# Mutational analysis of a nanobody designed against PrtN

The target was the pyocin activator protein PrtN from Alteromonadales, possibly a single domain of it. The site lay near its N-terminus, on a largely hydrophobic helical face bordered by loops and charged residues.

Target sequence: MNTAFALLARYGKSELELREICVDYFGITPETANQKAKAHALPVPTFKLRNSERSPTLVKVEDLAAYIDKQHQAAKEEWDLIQAAKY

Starting nanobody (VHH): EVQLVESGGGLVQPGGSLTLSCAASGFTVSSYFIAWYRQAPGKKRELVAGIDDNGRTYYDDSVKGRFTISRDNAKNSVYLQMNSLRAEDTAVYYCARSEESYRRGNKTVWGQGTLVTVSS

A model of the two together, with the target as the first chain:
């Protein structure tokens, strides 16, 4: 299944609020996620639709999907090497 | 009241075609991700196709090239054109408006479903 398709099926939006996803996908609190976004320290781009502190910080669904796919590919490559080395 | 009503199911022969409709009320379909799911007897409900708020379409690999999702904003409806139907496509088809929120949990709205039977 396409990862972006799965995320859309879960959240129903093409722009995801960082505070809605940060625990599940980055293992951090919304407060920490906001600090990292301001410092450009998250592994995905973030943005706001309006120049306001009250405007939520957003992540494009395709950017989160690409991050998930990248993490999975790296893990699979390591796993495959370890399995091949067992014999 | 937010509602989705599916229609267009029926009995078709293998290789046949069928168009499913999902009529929405209480909200604007173009503002949400709308998806078709199907559930065969004894199987889990599975995601088939979706259309997002930007009009981009998504398909499960099992239906890609055979099924087409579309949206008519004037009729506030979503359609699933199913071509080259196979016995394995036999299922109850549901449309859904997906919504999960950290604070509100899963608020996905489901239709009641329409049965598609593909049999000779």
């Amino acid at each position: 299944m396409n990862t972006a398709f799965a995320l859309l099926a879960r959240y129903g939006k093409s722009e995801l609020e960082l505070r809605e996803i940060c625990v599940d996908y980055f293992g951090i609190t919304p407060e920490t996620a906001n600090q990292k976004a301001k410092a450009h320290a998250l592994p995905v781009p973030t943005f706001k639709l309006r120049n306001s502190e009250r405007s939520p910080t957003l992540v494009k669904v395709e950017d989160l999907a690409a991050y998930i796919d990248k993490q999975h590919q790296a893990a699979k490559e390591e796993w495959d090497l370890i399995q091949a080395a067992k014999y | 009241e937010v509602q989705l009503v599916e229609s267009g199911g029926g009995l078709v022969q293998p290789g046949g075609s069928l168009t499913l409709s999902c009529a929405a009320s209480g909200f604007t379909v173009s503002s949400y991700f709308i998806a078709w799911y199907r559930q065969a007897p004894g199987k889990k409900r599975e995601l088939v196709a979706g259309i997002d708020d930007n009009g981009r379409t998504y398909y499960d690999d099992s239906v890609k090239g055979r099924f087409t999702i579309s949206r008519d904003n004037a009729k506030n409806s979503v359609y699933l054109q199913m071509n080259s139907l196979r016995a394995e496509d036999t299922a109850v088809y549901y449309c859904a408006r997906s919504e999960e929120s950290y604070r509100r949990g899963n608020k996905t709205v489901w239709g009641q479903g329409t049965l598609v039977t593909v049999s000779s």

All structures and effects on binding were computed, so they are plausible estimates and not measurements. Residues are numbered sequentially along each chain, without an antibody numbering scheme. Each variant was made from, and compared with, the baseline, meaning the best design up to that point.

Variant 1. Ser98Arg, in CDR3, caused a large predicted loss. The serine had rested against target Ala9 and hydrogen-bonded to its backbone, whereas the arginine variant could not be placed reliably on the target. A side chain that approaches a helix so closely probably has little room to grow.

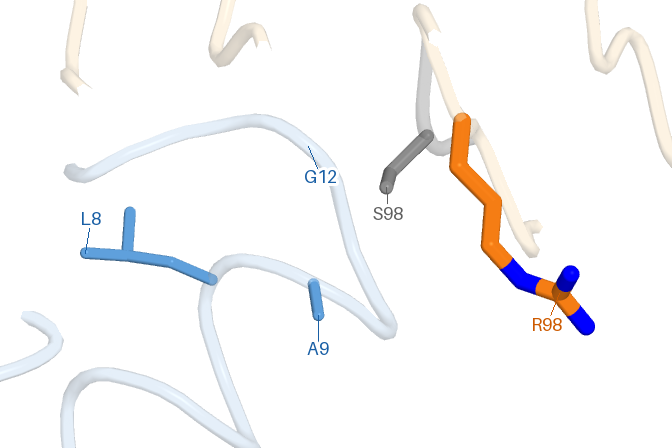
Ser98Arg near target Leu8, Ala9 and Gly12, with the old side chain in gray, the new one in orange and target residues in blue. Dashes in these pictures mark polar contacts in a single prediction; the text follows the consensus of the predictions, so the two can differ.

Variant 2. With Gly50Arg in CDR2, the modelled interface deteriorated sharply. Gly50 had only grazed target Phe5, yet its replacement left no dependable binding orientation. Glycine may provide space for the target's ring, which a long, charged side chain would take away.

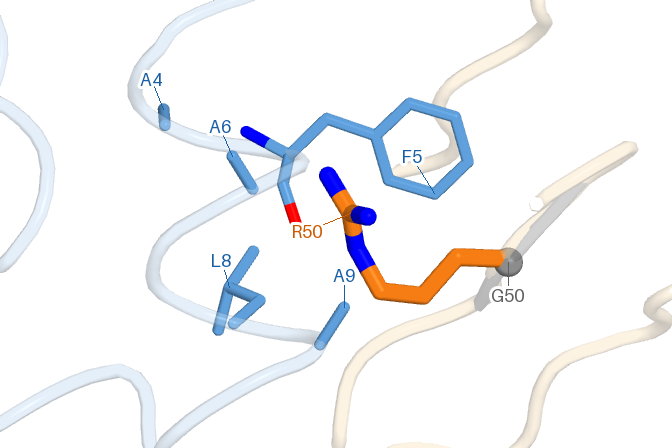
Gly50Arg superimposed on the baseline pose, near target Phe5, Leu8 and Ala9.

Variant 3. Tyr32Phe, in CDR1, left the modelled interface essentially unchanged. Both rings made only glancing contact with target Gly12, suggesting that the hydroxyl contributed little. Tyr32 was retained.

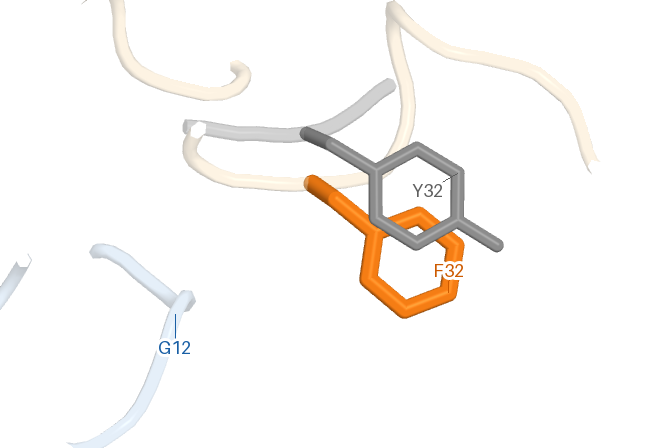
Tyr32Phe beside target Gly12.

Variant 4. Phe33Met/Asp53Tyr/Tyr58Leu produced a severe predicted loss. In CDR1, Phe33 had covered target Phe5, Leu8, Ala9 and Gly12. In CDR2, Tyr58 had also lain against Phe5 and Leu8, while Asp53 had hydrogen-bonded to target Ser14, close to the like charge of Glu15. The variant had no reliable placement. Removing two rings from the hydrophobic patch may have outweighed any relief of charge repulsion, although the three effects could not be separated.

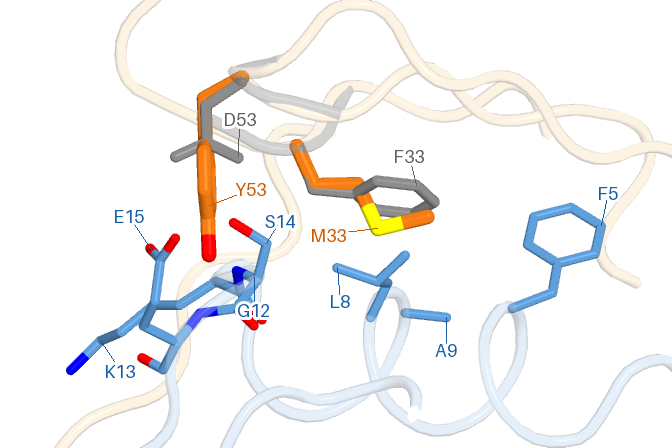
Phe33Met and Asp53Tyr overlaid on the baseline pose, with target Phe5, Leu8, Ser14 and Glu15.

Variant 5. Gly50Phe/Glu99Trp/Tyr102Asp made the modelled interface deteriorate greatly, and the new contacts could not be assigned. Phenylalanine, like arginine before it, may have crowded target Phe5. In CDR3, Glu99 had only skirted target Arg10 and Tyr11, but Tyr102 had leaned on target Glu20, which an aspartate could repel. Any of the mutations might have contributed.

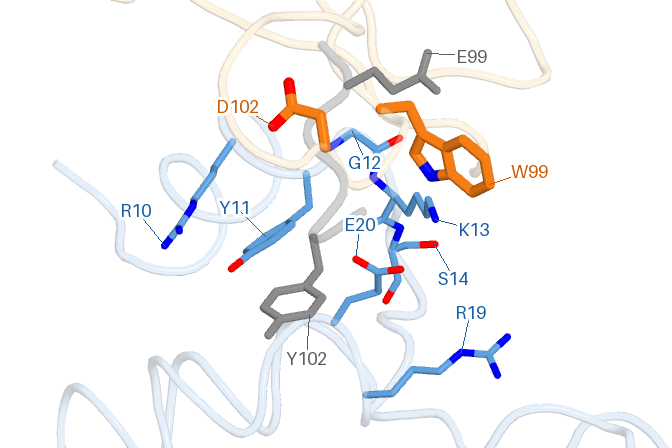
Tyr102Asp and Glu99Trp on the baseline pose, near target Arg10, Tyr11, Arg19 and Glu20.

Variant 6. Tyr102Gln gave neither a predicted gain nor a loss. The ring's packing against target Glu20 disappeared, but the hydrogen bond from the binder's backbone to that residue survived. Nearby, binder Ser101 gained a hydrogen bond to Glu20, and binder Arg103 formed salt bridges with target Glu17 and Glu20. These polar contacts may have compensated for the ring, and the baseline stood.

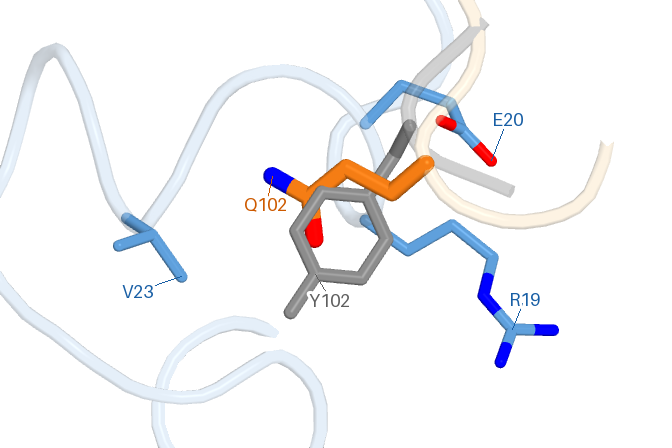
Tyr102Gln with target Arg19, Glu20 and Val23.

Variant 7. A large predicted loss followed Tyr58Val/Glu99Trp/Arg103His. No trustworthy arrangement of the complex emerged. Of the original residues, only Tyr58 had made substantial contact, Glu99 being peripheral and Arg103 merely brushing target Glu20. Valine may have been too short to reach target Phe5 and Leu8, although the bulky tryptophan, shared with variant 5, could also have been responsible.

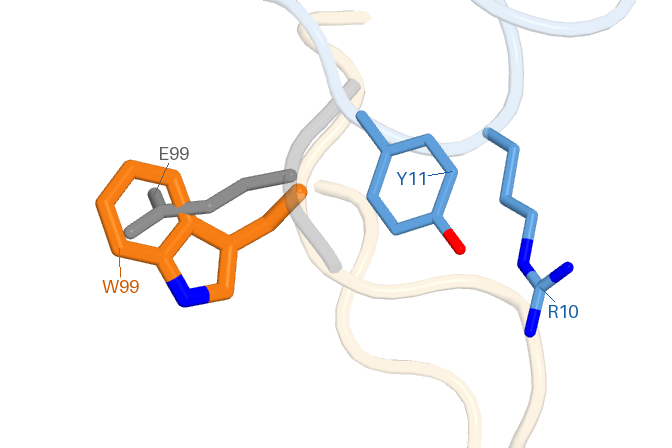
Glu99Trp superimposed on the baseline pose, beside target Arg10 and Tyr11.

Variant 8. With Phe33Tyr/Tyr58Leu, the modelled interface deteriorated severely. Both mutations altered rings that had met target Phe5 and Leu8, and the nanobody's position became uncertain. A hydroxyl at position 33 could be costly to bury against nonpolar residues, while leucine at 58 would lack a broad aromatic face. The pair did not reveal which mattered more.

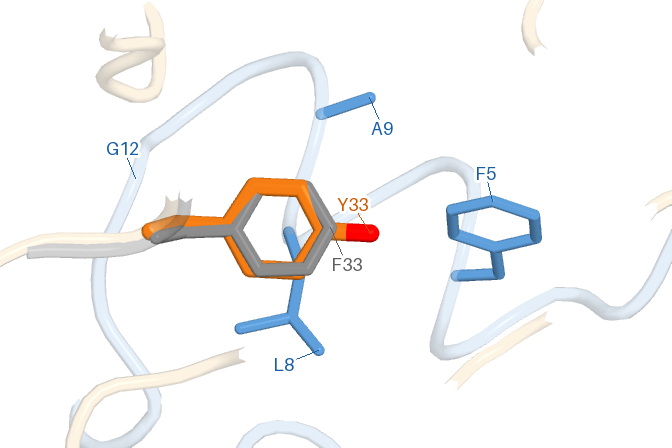
Phe33Tyr overlaid on the baseline pose, among target Phe5, Leu8, Ala9 and Gly12.

Variant 9. Phe33Met alone brought a large predicted loss. The packing across target Phe5, Leu8, Ala9 and Gly12 gave way to a poorly defined complex. Since methionine is also hydrophobic, the patch appeared to need the flat, rigid shape of phenylalanine. This mutation would have been enough to account for the outcome of variant 4.

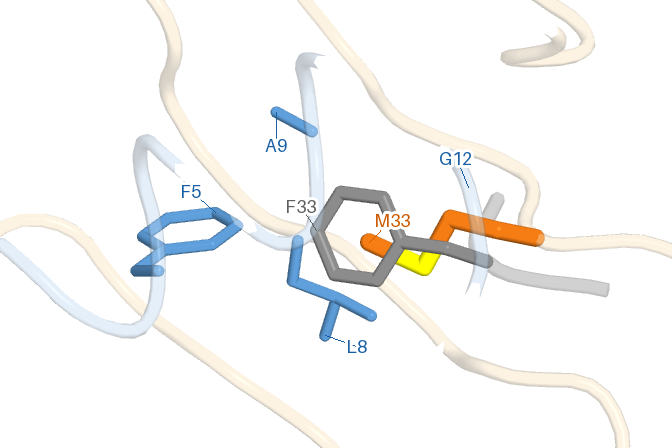
Phe33Met with target Phe5, Leu8, Ala9 and Gly12.

Variant 10. Arg56Lys/Glu100Trp improved the modelled interface. In CDR3, Glu100 had touched target Arg10 and Tyr11, forming both a salt bridge and a backbone-to-backbone hydrogen bond with Arg10. Tryptophan gave up those bonds but stayed against Tyr11, and binder Tyr102 gained contact with target Val23. Neither residue at CDR2 position 56 engaged the target consistently at this stage. Aromatic packing on Tyr11 was therefore a plausible explanation, though neither mutation was tested alone. Both entered the baseline.

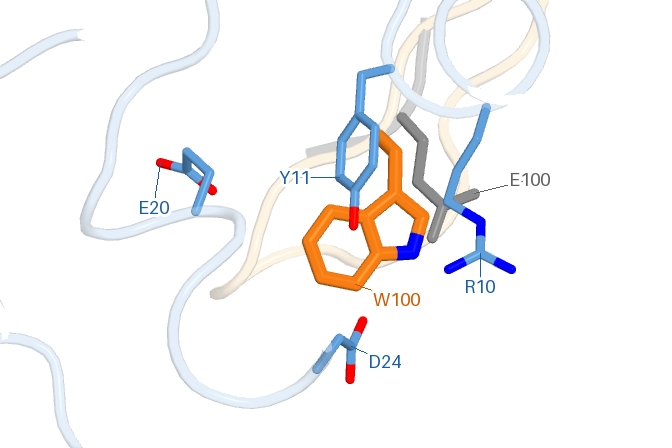
Glu100Trp near target Arg10, Tyr11, Glu20 and Asp24.

Variant 11. Asn106Pro, in CDR3, made no appreciable difference to predicted binding. Neither residue had a persistent contact with the target. Elsewhere, binder Trp100 gained a hydrogen bond to the backbone of target Glu20, while binder Ser98 lost its packing against target Ala9. These shifts may have offset each other, and the proline was not carried forward.

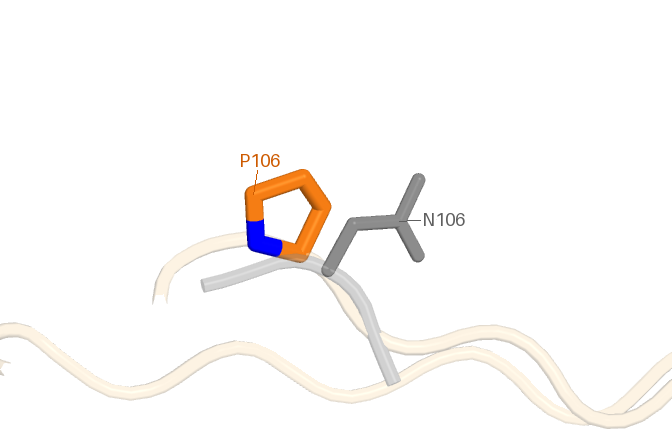
Asn106Pro, with no target residue close enough to be drawn.

Variant 12. After Trp100Tyr/Ser101Asp, the modelled interface was about as good as before. Tyrosine kept the contact with target Tyr11 and also reached Glu20, so a smaller ring seemed adequate. Position 101 lost its faint contact with Glu20, as might be expected between two acids. Binder Tyr102 lost its hydrogen bond to Glu20 and its contact with Val23, while binder Asn106 gained a hydrogen bond to the backbone of target Arg10. Neither mutation was adopted here.

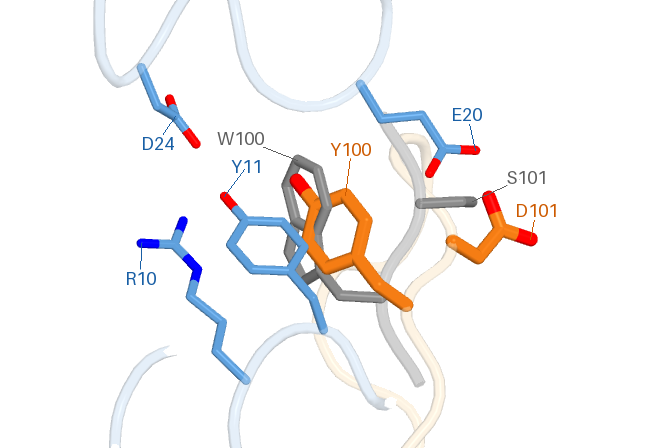
Trp100Tyr/Ser101Asp with target Arg10, Tyr11, Glu20 and Asp24.

Variant 13. Asp52Ala, in CDR2, yielded a predicted gain. Both side chains lay against target Leu8, and in the variant the neighboring binder Asp53 also met target Lys13. A carboxylate pressed against leucine sheds water without finding a polar partner, so a methyl group probably made the same contact at lower cost. Ala52 joined the baseline.

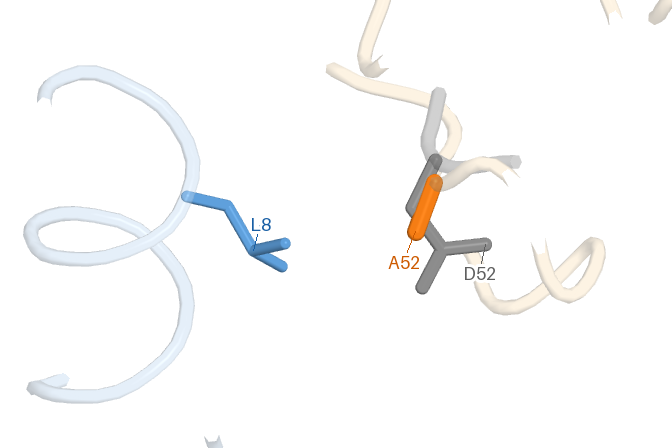
Asp52Ala beside target Leu8.

Variant 14. With Trp100Tyr/Tyr102Val/Asn106Asp, the modelled interface improved. In the baseline, Trp100 had by now contacted both target Arg10 and Tyr11, whereas tyrosine contacted only Tyr11. Val102 preserved the packing and backbone hydrogen bond to target Glu20, again indicating that no ring was required there. Position 106 still had no regular partner. The contacts did not explain the gain, and all three mutations were carried forward together.

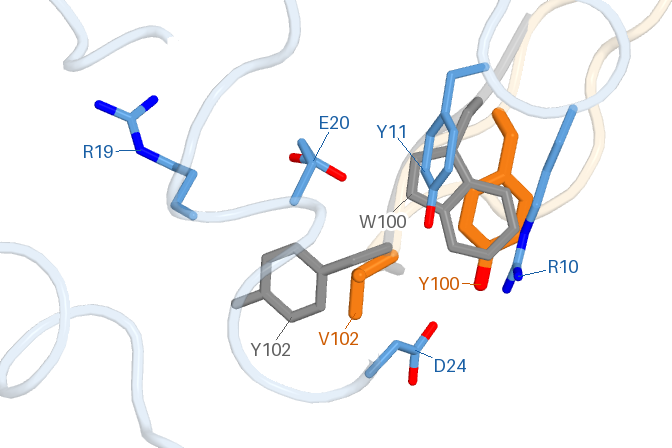
Trp100Tyr and Tyr102Val near target Arg10, Tyr11, Arg19 and Glu20.

Variant 15. Tyr59Leu, in CDR2, was neutral in the prediction. Either side chain scarcely reached target Phe5, which may explain the tolerance. Binder Tyr58 picked up a contact with target Asn2 without evident benefit, and the baseline kept Tyr59.

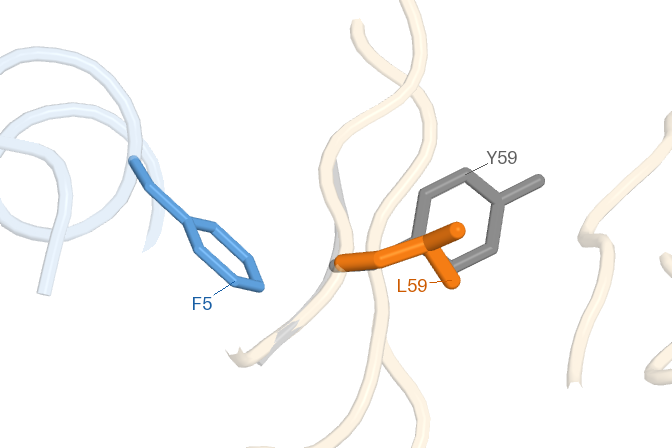
Tyr59Leu beside target Phe5.

Variant 16. Phe33Tyr/Tyr58Val/Tyr100Leu led to a heavy predicted loss. In the baseline, Phe33 had combined its hydrophobic contacts with a backbone hydrogen bond to target Gly12. Tyr58 had spanned target Ala4, Phe5 and Leu8 and hydrogen-bonded to Glu62, while Tyr100 had rested on target Tyr11. The variant had no convincing docked position, probably because several aromatic contacts were disturbed at once, though their individual shares remained unknown.

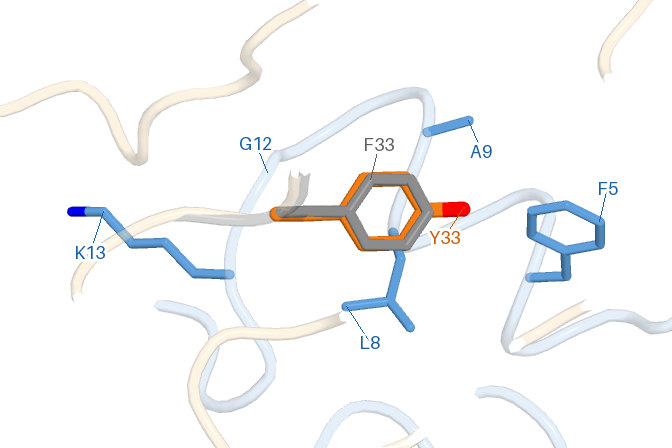
Phe33Tyr placed on the baseline pose, with target Phe5, Leu8, Ala9, Gly12 and Lys13.

The best design overall was variant 14, which differed from the start by Asp52Ala/Arg56Lys/Glu100Tyr/Tyr102Val/Asn106Asp. It represented a large predicted gain over the starting nanobody, and its interface was modelled with moderate confidence.

Final sequence: EVQLVESGGGLVQPGGSLTLSCAASGFTVSSYFIAWYRQAPGKKRELVAGIADNGKTYYDDSVKGRFTISRDNAKNSVYLQMNSLRAEDTAVYYCARSEYSVRRGDKTVWGQGTLVTVSS

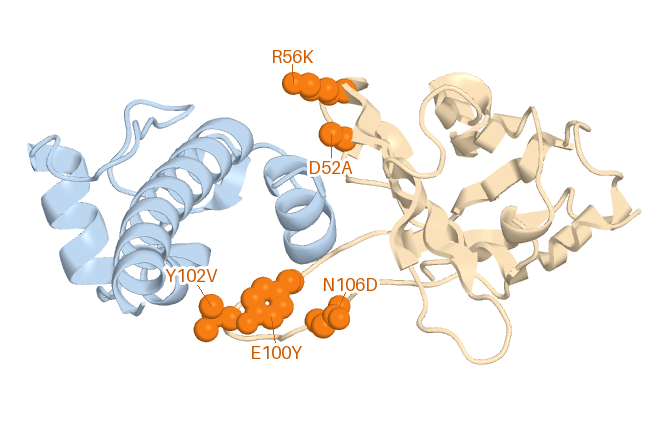
The final complex, with the target in pale blue, the binder in pale orange and side chains that differ from the start as orange spheres.

Taken together, the predictions favored a binder that closely covered target Phe5, Leu8 and Ala9. Binder Phe33 was central, supported by Tyr58 and by framework Leu47, which touched target Met1, Phe5 and Ala9. The case for phenylalanine at 33 was the most direct, since Tyr58 was changed only in combinations and Leu47 never. Around these residues, small side chains were preferred: glycine at 50, nonpolar alanine at 52 and hydrogen-bonding serine at 98.

At the rim, the favored design set an aromatic residue at 100 against target Tyr11 and bonded to target Glu20 through the backbone of position 102, where tyrosine, glutamine and valine were all accommodated. Binder Asp53 hydrogen-bonded to target Ser14, and binder Lys56 formed a salt bridge with target Glu62 in the final model. The predictions argued against bulky residues at 50 or 98, a carboxylate at 52 facing target Leu8, and replacement of Phe33 or, less certainly, Tyr58.